# Editing a nanobody against acyl-coenzyme A thioesterase 13

The starting nanobody covers a surface made of the target's N-terminal stretch and neighbouring helices and loops. The target is acyl-coenzyme A thioesterase 13 isoform X2 from Schizophora, possibly a single domain of it. Every structure and outcome here comes from computation, with no experimental measurement.

Target sequence: MFKVTGGGDGRCIGEFRVAKSHLNAAGTLHGGFIATIVDHVTSYALMSTDSHPGTSVDLRVSYMSPAKESDDVIVDATTLKVGKSLAFIDCVLRKKSDGTIIAKGGQTKYVNFKK

Starting nanobody: QVQLQESGGGLVQAGGSLRLSCAASGSLSDAVAAGWYRQAPGKQRELVAAIGDTSPFFYANSVKGRFTISRDNAANTVYLQMNSLKPEDTAVYYCNVERLGRGYYLAEYWGQGTQVTVSS

Here is the predicted structure of the unmutated complex.
Amino acid sequence: MFKVTGGGDGRCIGEFRVAKSHLNAAGTLHGGFIATIVDHVTSYALMSTDSHPGTSVDLRVSYMSPAKESDDVIVDATTLKVGKSLAFIDCVLRKKSDGTIIAKGGQTKYVNFKK
Amino acid sequence: QVQLQESGGGLVQAGGSLRLSCAASGSLSDAVAAGWYRQAPGKQRELVAAIGDTSPFFYANSVKGRFTISRDNAANTVYLQMNSLKPEDTAVYYCNVERLGRGYYLAEYWGQGTQVTVSS
């Protein structure tokens, strides 16, 4: 089950253990699930800057290493910049056991709304 | 489905304290995060505080040092302790819980809100 474990000031850190429900047919962590986690955790990171939550302009994920059932995964998102119209947030997923990068991603959000 | 009910709001003089409670109809053990939002008349709803599993991860600058979010999983309840209240804290306060649903969908649950009014 995914849970937020820390953050603030533009950062959000979370953790989950890979369960059977997270796997693709090949028995590795599903890329769609990773994208959902990136979307959610980058949004939490932006929210911790007291910015408008905005709307997504793009969502990016590069998949680098597989993860398997029972792996613990650390998700670490950081807001890189909050401009007048656009905010940029990065995210990295790592195996907790050895720090292997599972995926890197991020999101660009439009934030130019009246607050 | 999870239903949320806030309580603990009311009228309080500046400098006073209130504790808001958000009772859930189901288990919160699988919640990704829970939070408190507030909306003053004519303003947009703003995030006040947020908590993950057991650790708060956000407080709005206007409430830091005065408000504390906490959660009791055994009671399926999220709390907001509000100390040193100011008239600008006057708003309807909403509880929010987010869970990861089937198909990787993030499900949001909201309470109906509780009014907090701080008189000077």
């Amino acid at each position: 089950m995914f849970k937020v474990t820390g953050g603030g000031d533009g950062r959000c850190i979370g953790e989950f253990r890979v369960a059977k429900s997270h796997l693709n047919a090949a028995g590795t962590l599903h890329g769609g699930f990773i994208a959902t986690i990136v979307d959610h955790v980058t949004s939490y990171a932006l929210m911790s800057t007291d910015s408008h939550p905005g709307t997504s302009v793009d969502l990016r994920v590069s998949y680098m290493s597989p993860a398997k059932e029972s792996d613990d995964v650390i998700v670490d998102a950081t807001t890189l910049k909050v401009g007048k119209s656009l905010a940029f947030i990065d995210c990295v997923l790592r195996k907790k056991s050895d720090g292997t990068i599972i995926a890197k991603g991020g999101q660009t959000k439009y934030v130019n709304f009246k607050k | 489905q999870v239903q949320l009910q806030e309580s603990g709001g009311g009228l309080v003089q500046a400098g006073g304290s209130l504790r808001l409670s958000c009772a859930a109809s189901g288990s919160l053990s699988d919640a990704v995060a829970a939070g408190w939002y507030r909306q003053a008349p004519g303003k947009q709803r703003e995030l006040v505080a947020a908590i993950g599993d057991t650790s708060p991860f956000f407080y709005a600058n206007s409430v830091k040092g005065r408000f504390t979010i906490s959660r009791d999983n055994a009671a399926n309840t999220v709390y907001l302790q509000m100390n040193s209240l100011k008239p600008e804290d006057t708003a309807v306060y909403y509880c929010n819980v987010e869970r990861l649903g089937r198909g990787y969908y993030l499900a949001e649950y909201w309470g109906q809100g509780t009014q907090v009014t701080v008189s000077s």

Numbering runs sequentially along each chain rather than following an antibody scheme. All edits are in the binder's three variable loops, CDR1 to CDR3. Each candidate is built from and compared with the reference, the best design so far.

## Candidate 1: aspartate 30 to histidine, alanine 31 to proline, alanine 33 to proline, leucine 106 to isoleucine

What follows from editing CDR1 and CDR3 together?

Prediction: Binding is expected to weaken, and no reliable pose emerges. In the reference, binder Asp30, Ala33 and Leu106 rest against target Met1, Tyr44 and His40, respectively. The prolines may distort CDR1, but no edit is tested alone.

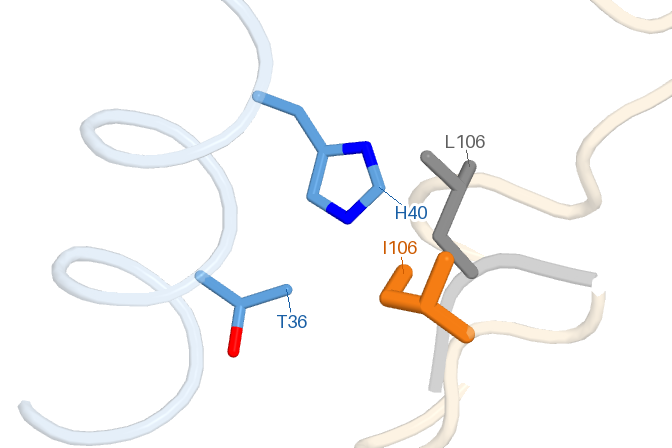
Leucine 106 to isoleucine near target Thr36 and His40, with the old side chain gray, the new one orange and target residues blue. These views use one predicted model apiece and draw its polar contacts as dashes; the text counts only contacts that most of the models share.

## Candidate 2: glutamate 98 to leucine

How does a nonpolar residue fare at this CDR3 position?

Prediction: The edit is predicted to diminish binding. Binder Glu98 lies against target Tyr44 and hydrogen-bonds to it. Leucine's side chain cannot form that bond, which plausibly explains why the pose becomes uncertain.

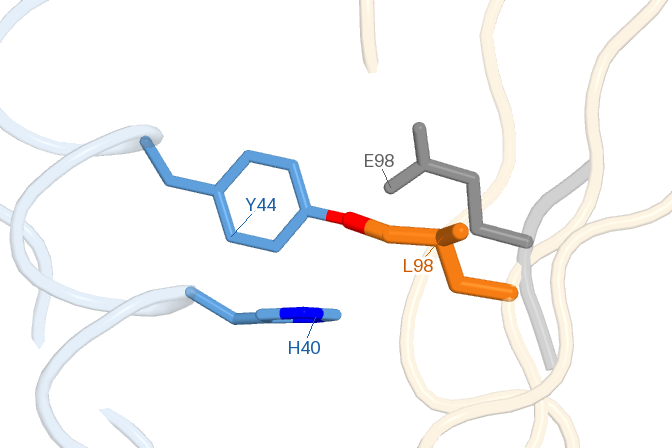
Glutamate 98 to leucine near target His40 and Tyr44.

## Candidate 3: serine 55 to glutamate, phenylalanine 58 to glycine, arginine 102 to proline, tyrosine 104 to leucine

What happens when CDR2 and CDR3 each exchange an aromatic residue?

Prediction: The set is predicted to be tolerated, with little change, and the reference stays. Binder positions 55 and 102 contribute little contact before or after. Gly58 gives up target Met47 and Asp50 and only grazes Ser48, while binder Phe57 picks up Met47, perhaps compensating. Leu104 keeps target Phe33 and Thr36 but loses His30 and Gly32.

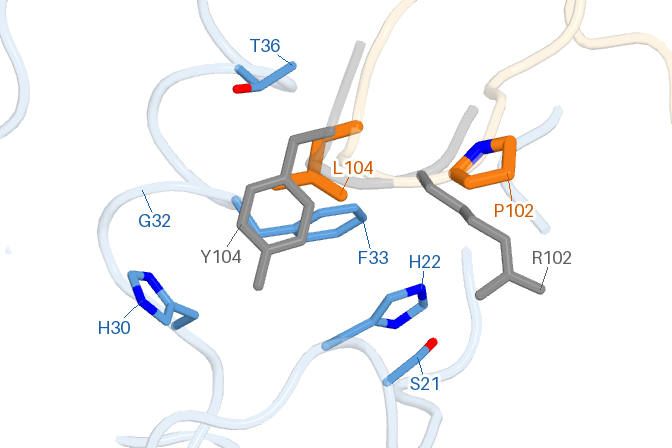
Tyrosine 104 to leucine and arginine 102 to proline, with target His30, Phe33 and Thr36.

## Candidate 4: valine 32 to leucine, phenylalanine 57 to glutamine, glutamate 98 to asparagine, tyrosine 104 to threonine

What do these edits across all three loops do?

Prediction: They are expected to reduce affinity, leaving no dependable pose. Binder Val32, Phe57 and Glu98 all surround target Tyr44 in the reference, so several supports for that ring change at once. Their separate effects are unknown.

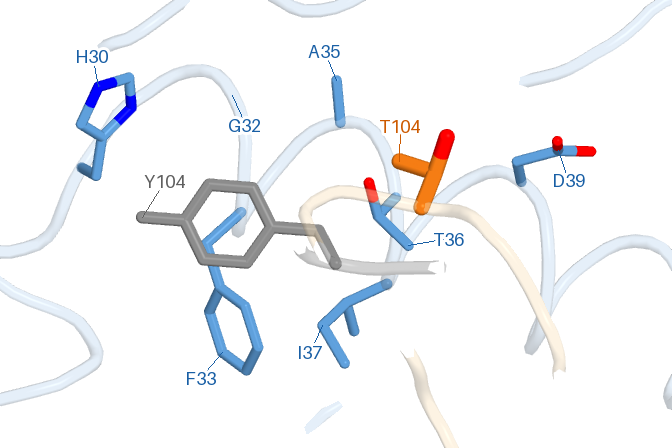
Tyrosine 104 to threonine, overlaid on the earlier pose near target His30, Phe33 and Thr36.

## Candidate 5: phenylalanine 57 to asparagine

What is the effect of a small amide here in CDR2?

Prediction: The edit is predicted to be harmful, and the binder cannot be placed with confidence. Its Phe57 sits against target Val4, Gly7 and Tyr44, with a backbone hydrogen bond to Gly8. Asparagine probably lacks the broad nonpolar face this site favors.

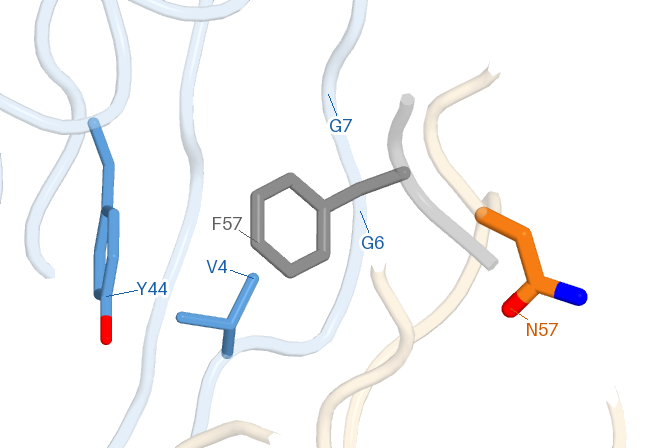
Phenylalanine 57 to asparagine, overlaid on the earlier pose near target Val4, Gly7 and Tyr44.

## Candidate 6: serine 29 to aspartate, aspartate 30 to threonine, aspartate 53 to asparagine, phenylalanine 58 to glycine

How does rearranging charges in CDR1 and CDR2 turn out?

Prediction: Predicted binding is weaker, with no trustworthy pose. Binder Asp53 forms a salt bridge with target Lys3, which neutral asparagine cannot reproduce. That loss is a suspect, though it is not isolated. Gly58 also appears in the tolerated candidate 3.

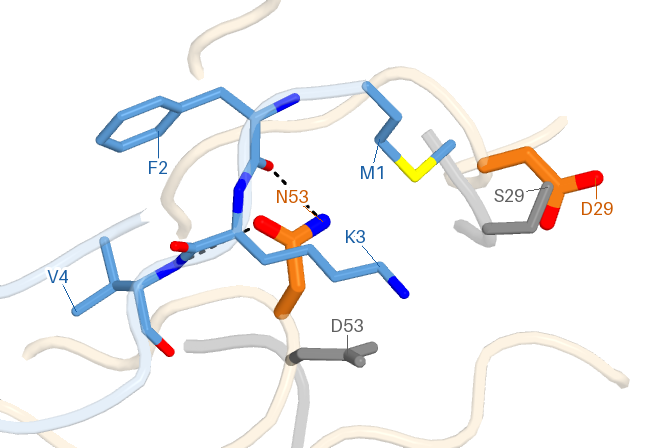
Aspartate 53 to asparagine and serine 29 to aspartate, with target Met1, Lys3 and Val4.

## Candidate 7: serine 29 to asparagine, aspartate 30 to glutamate, phenylalanine 57 to alanine, tyrosine 104 to tryptophan

What comes of shrinking one aromatic residue and enlarging another?

Prediction: This combination is predicted to be damaging, and its pose is unresolved. Alanine removes the binder ring that meets target Val4 and Tyr44, a likely cost given candidate 5. The effects of tryptophan and the CDR1 edits cannot be separated.

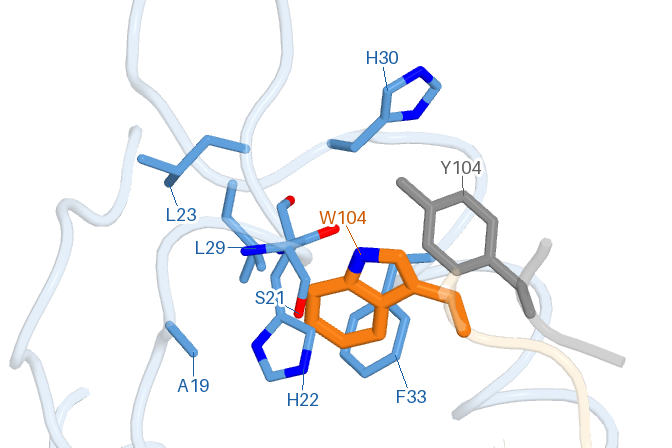
Tyrosine 104 to tryptophan, overlaid on the earlier pose near target His22, His30 and Phe33.

## Candidate 8: phenylalanine 58 to valine

How does a compact, branched side chain fare in CDR2?

Prediction: The edit is predicted to boost binding greatly, and this candidate becomes the reference. Binder Val58 keeps contact with target Met47 and Ser48 but leaves Asp50, while binder Phe57 gains target Cys12. The smaller residue may let its neighbour settle more fully, although these modest shifts hardly explain so large a gain.

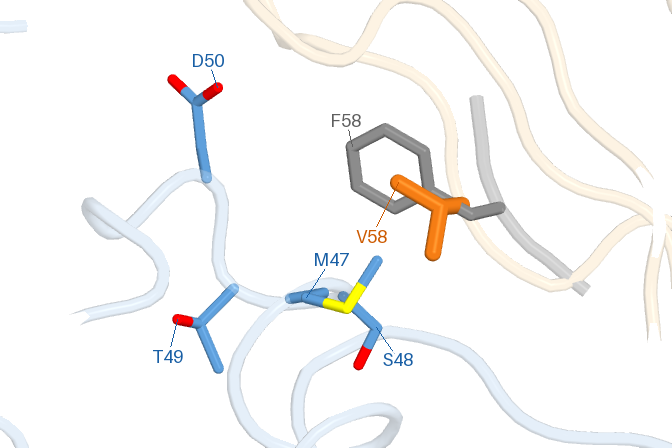
Phenylalanine 58 to valine near target Met47, Ser48 and Asp50.

## Candidate 9: valine 32 to tyrosine, aspartate 53 to leucine, phenylalanine 57 to glutamate, leucine 106 to glutamate

What happens when charged and nonpolar positions are redistributed?

Prediction: Predicted binding is far weaker, without a credible pose. Binder Leu53 cannot form a salt bridge with target Lys3, Glu57 brings charge to a largely nonpolar site, and Tyr32 may crowd target Phe2 and Tyr44. Any of these could contribute.

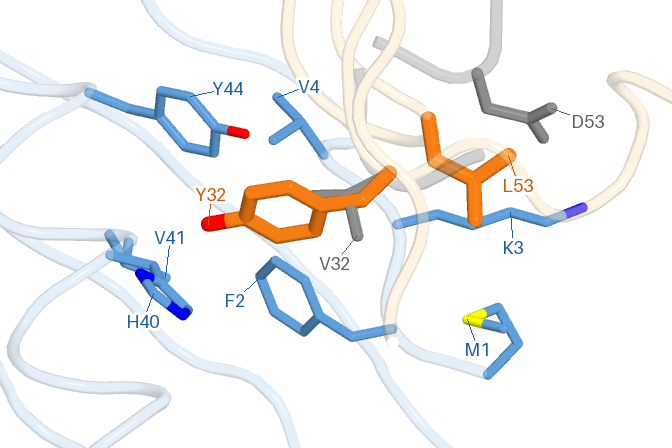
Valine 32 to tyrosine and aspartate 53 to leucine, overlaid on the earlier pose near target Phe2, Lys3 and Tyr44.

## Candidate 10: serine 29 to alanine, valine 32 to isoleucine, phenylalanine 57 to aspartate, tyrosine 104 to leucine

How do three aliphatic residues and an acid perform together?

Prediction: They are expected to reduce affinity sharply, and no convincing pose results. In the current reference, binder Ser29 and Tyr104 hydrogen-bond to target Lys3 and Ser21, respectively. Both change, but the likelier problem is a charged Asp57 where a ring meets target Val4, Cys12 and Tyr44.

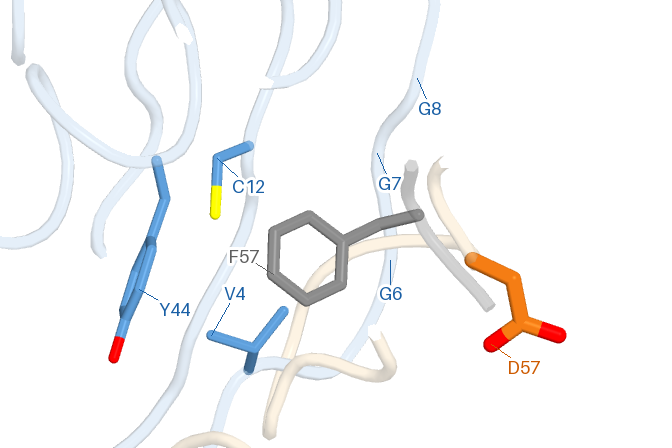
Phenylalanine 57 to aspartate, overlaid on the earlier pose near target Val4, Cys12 and Tyr44.

## Candidate 11: valine 32 to isoleucine, alanine 33 to isoleucine

What does extra nonpolar bulk in CDR1 do?

Prediction: The pair is predicted to be advantageous and joins Val58 in the reference. Binder Ile32 keeps target Phe2 and Tyr44, and Ile33 presses against Tyr44, which alanine only brushes. Binder Phe57 adds packing with target Gly8 and Ser48, and framework Asn61 hydrogen-bonds to target Asp50.

Fuller packing seems to outweigh the losses, which include hydrogen bonds to target Lys3 and Val4 and the salt bridge from binder Lys64 to target Asp9.

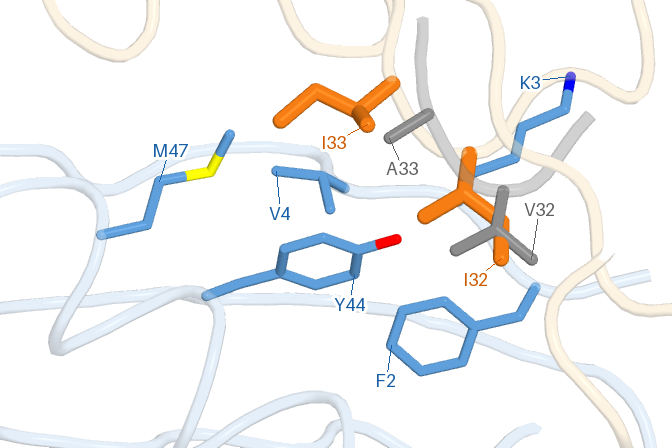
Valine 32 to isoleucine and alanine 33 to isoleucine, with target Phe2, Val4 and Tyr44.

## Candidate 12: glutamate 98 to histidine, tyrosine 104 to leucine, tyrosine 105 to arginine, leucine 106 to isoleucine

How does the design respond to a reworked CDR3?

Prediction: The set is expected to enhance affinity, and all four edits carry forward. Binder His98 preserves the hydrogen bond to target Tyr44 and restores packing lost in candidate 11, as suits a polar ring. Leu104 gives up tyrosine's hydrogen bonds but nestles against target His22, His30 and Phe33. Ile106 takes over target Thr36 while keeping His40, and position 105 still makes no lasting contact. No single edit can be credited.

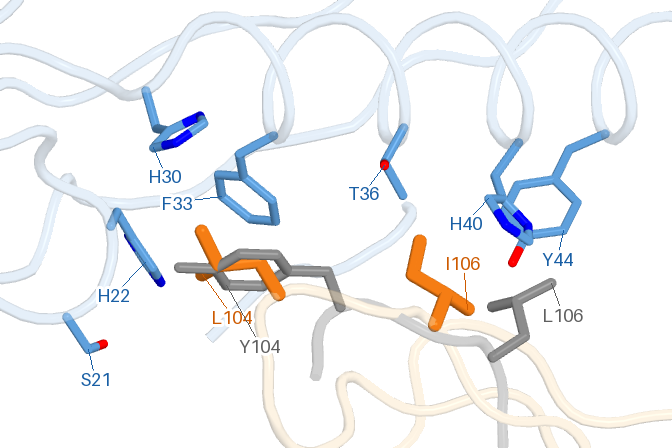
Tyrosine 104 to leucine and leucine 106 to isoleucine, with target His22, Phe33, Thr36 and His40.

## Candidate 13: aspartate 53 to tyrosine, phenylalanine 57 to leucine, histidine 98 to leucine, isoleucine 106 to asparagine

What results from these edits in CDR2 and CDR3?

Prediction: Binding is predicted to diminish greatly. Binder Tyr53 still touches target Lys3, but without the salt bridge. Leu57 retains only target Gly7 and Ser48, Leu98 meets target Tyr44 without a hydrogen bond, and Asn106 loses target Thr36. These losses probably add up.

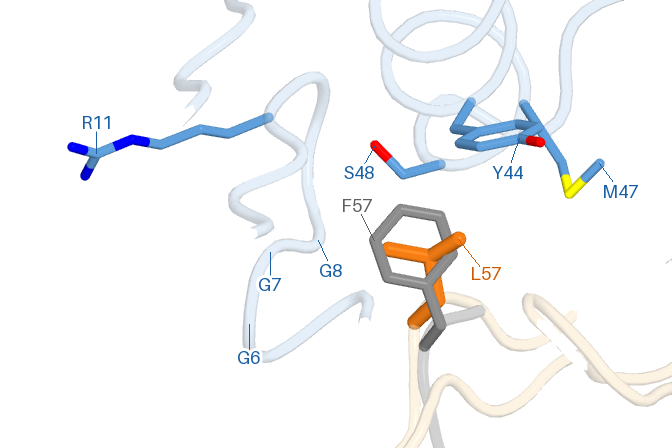
Phenylalanine 57 to leucine near target Gly7, Tyr44 and Ser48.

## Candidate 14: serine 29 to aspartate, leucine 100 to histidine

How does this polar pair in CDR1 and CDR3 fare?

Prediction: It is predicted to be harmful. Binder His100 leaves target Phe33 for Met1 and Phe2, hydrogen-bonding to the Phe2 backbone. Asp29 makes no persistent contact, and binder Phe57 and Val58 lose target Gly8 and Met47, respectively. The new bond apparently fails to repay the lost packing.

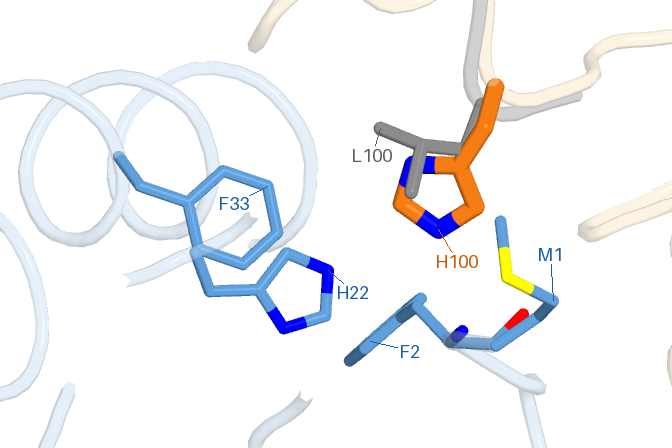
Leucine 100 to histidine, with target Met1, Phe2 and Phe33.

## Candidate 15: valine 58 to phenylalanine

What happens when the original CDR2 residue returns?

Prediction: The edit is predicted to be harmless but no improvement, so Val58 stays. Binder Phe58 trades target Met47 for Asp50, and Phe57 loses target Cys12 and Tyr44. New contacts, from binder Ile33 to target Val4 and binder Gln44 to target Lys115, may compensate. Valine's earlier advantage thus seems to depend on the surrounding sequence.

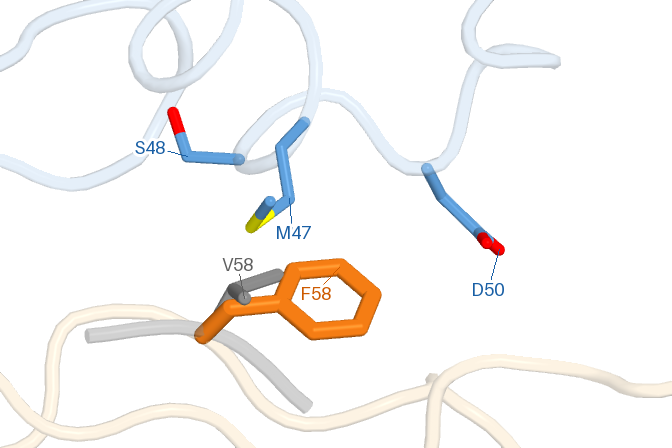
Valine 58 to phenylalanine near target Met47, Ser48 and Asp50.

## Candidate 16: aspartate 30 to isoleucine, isoleucine 33 to proline, phenylalanine 57 to leucine, leucine 104 to tyrosine

What do these mostly nonpolar edits do together?

Prediction: They are predicted to be severely damaging, with no reliable pose. Binder Ile33 and Phe57 both contact target Tyr44 in the reference. Pro33 and Leu57 each appear in an earlier weakened candidate, making them suspects, though neither is tested alone.

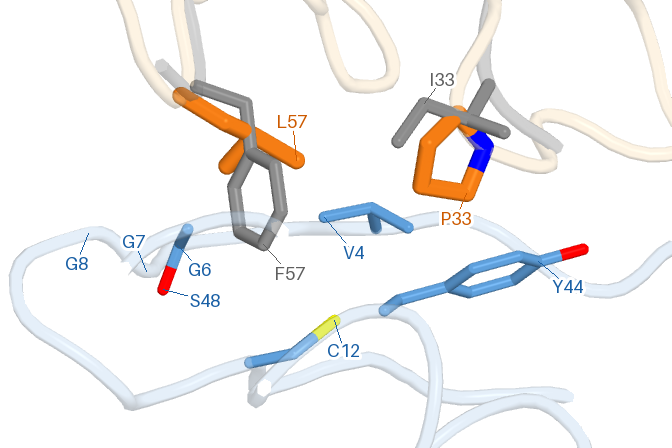
Phenylalanine 57 to leucine and isoleucine 33 to proline, with target Val4, Cys12 and Tyr44.

## The final design and the target's preferences

Candidate 12, which includes the edits of candidates 8 and 11, is the best overall. Its predicted binding is far stronger than the starting design's, and its interface is modelled with confidence.

Final nanobody: QVQLQESGGGLVQAGGSLRLSCAASGSLSDAIIAGWYRQAPGKQRELVAAIGDTSPFVYANSVKGRFTISRDNAANTVYLQMNSLKPEDTAVYYCNVHRLGRGLRIAEYWGQGTQVTVSS

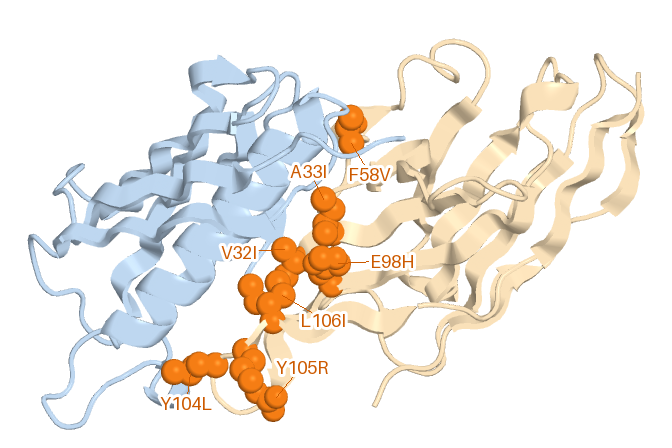
The whole final complex, target pale blue and binder pale orange, with side chains that differ from the start as orange spheres.

The predictions favor surrounding target Tyr44. Binder Phe57 supplies an aromatic face that also reaches target Val4 and Cys12, and every candidate replacing it has weaker predicted binding. Positions 32 and 33 suit branched nonpolar residues, while position 98 suits a side chain able to hydrogen-bond to Tyr44, such as histidine or glutamate.

Around this centre, the predictions favor binder Asp53 opposite target Lys3 and aliphatic residues at 100, 104 and 106 against target Phe33, Thr36 and His40. Valine suits binder position 58 beside target Met47, although phenylalanine does as well in the final sequence.

The clearest things to avoid are a small polar residue at binder position 57 and leucine at 98. Proline at 33, histidine at 100 and loss of the charge at 53 also look unfavorable, but that evidence comes only from combined edits.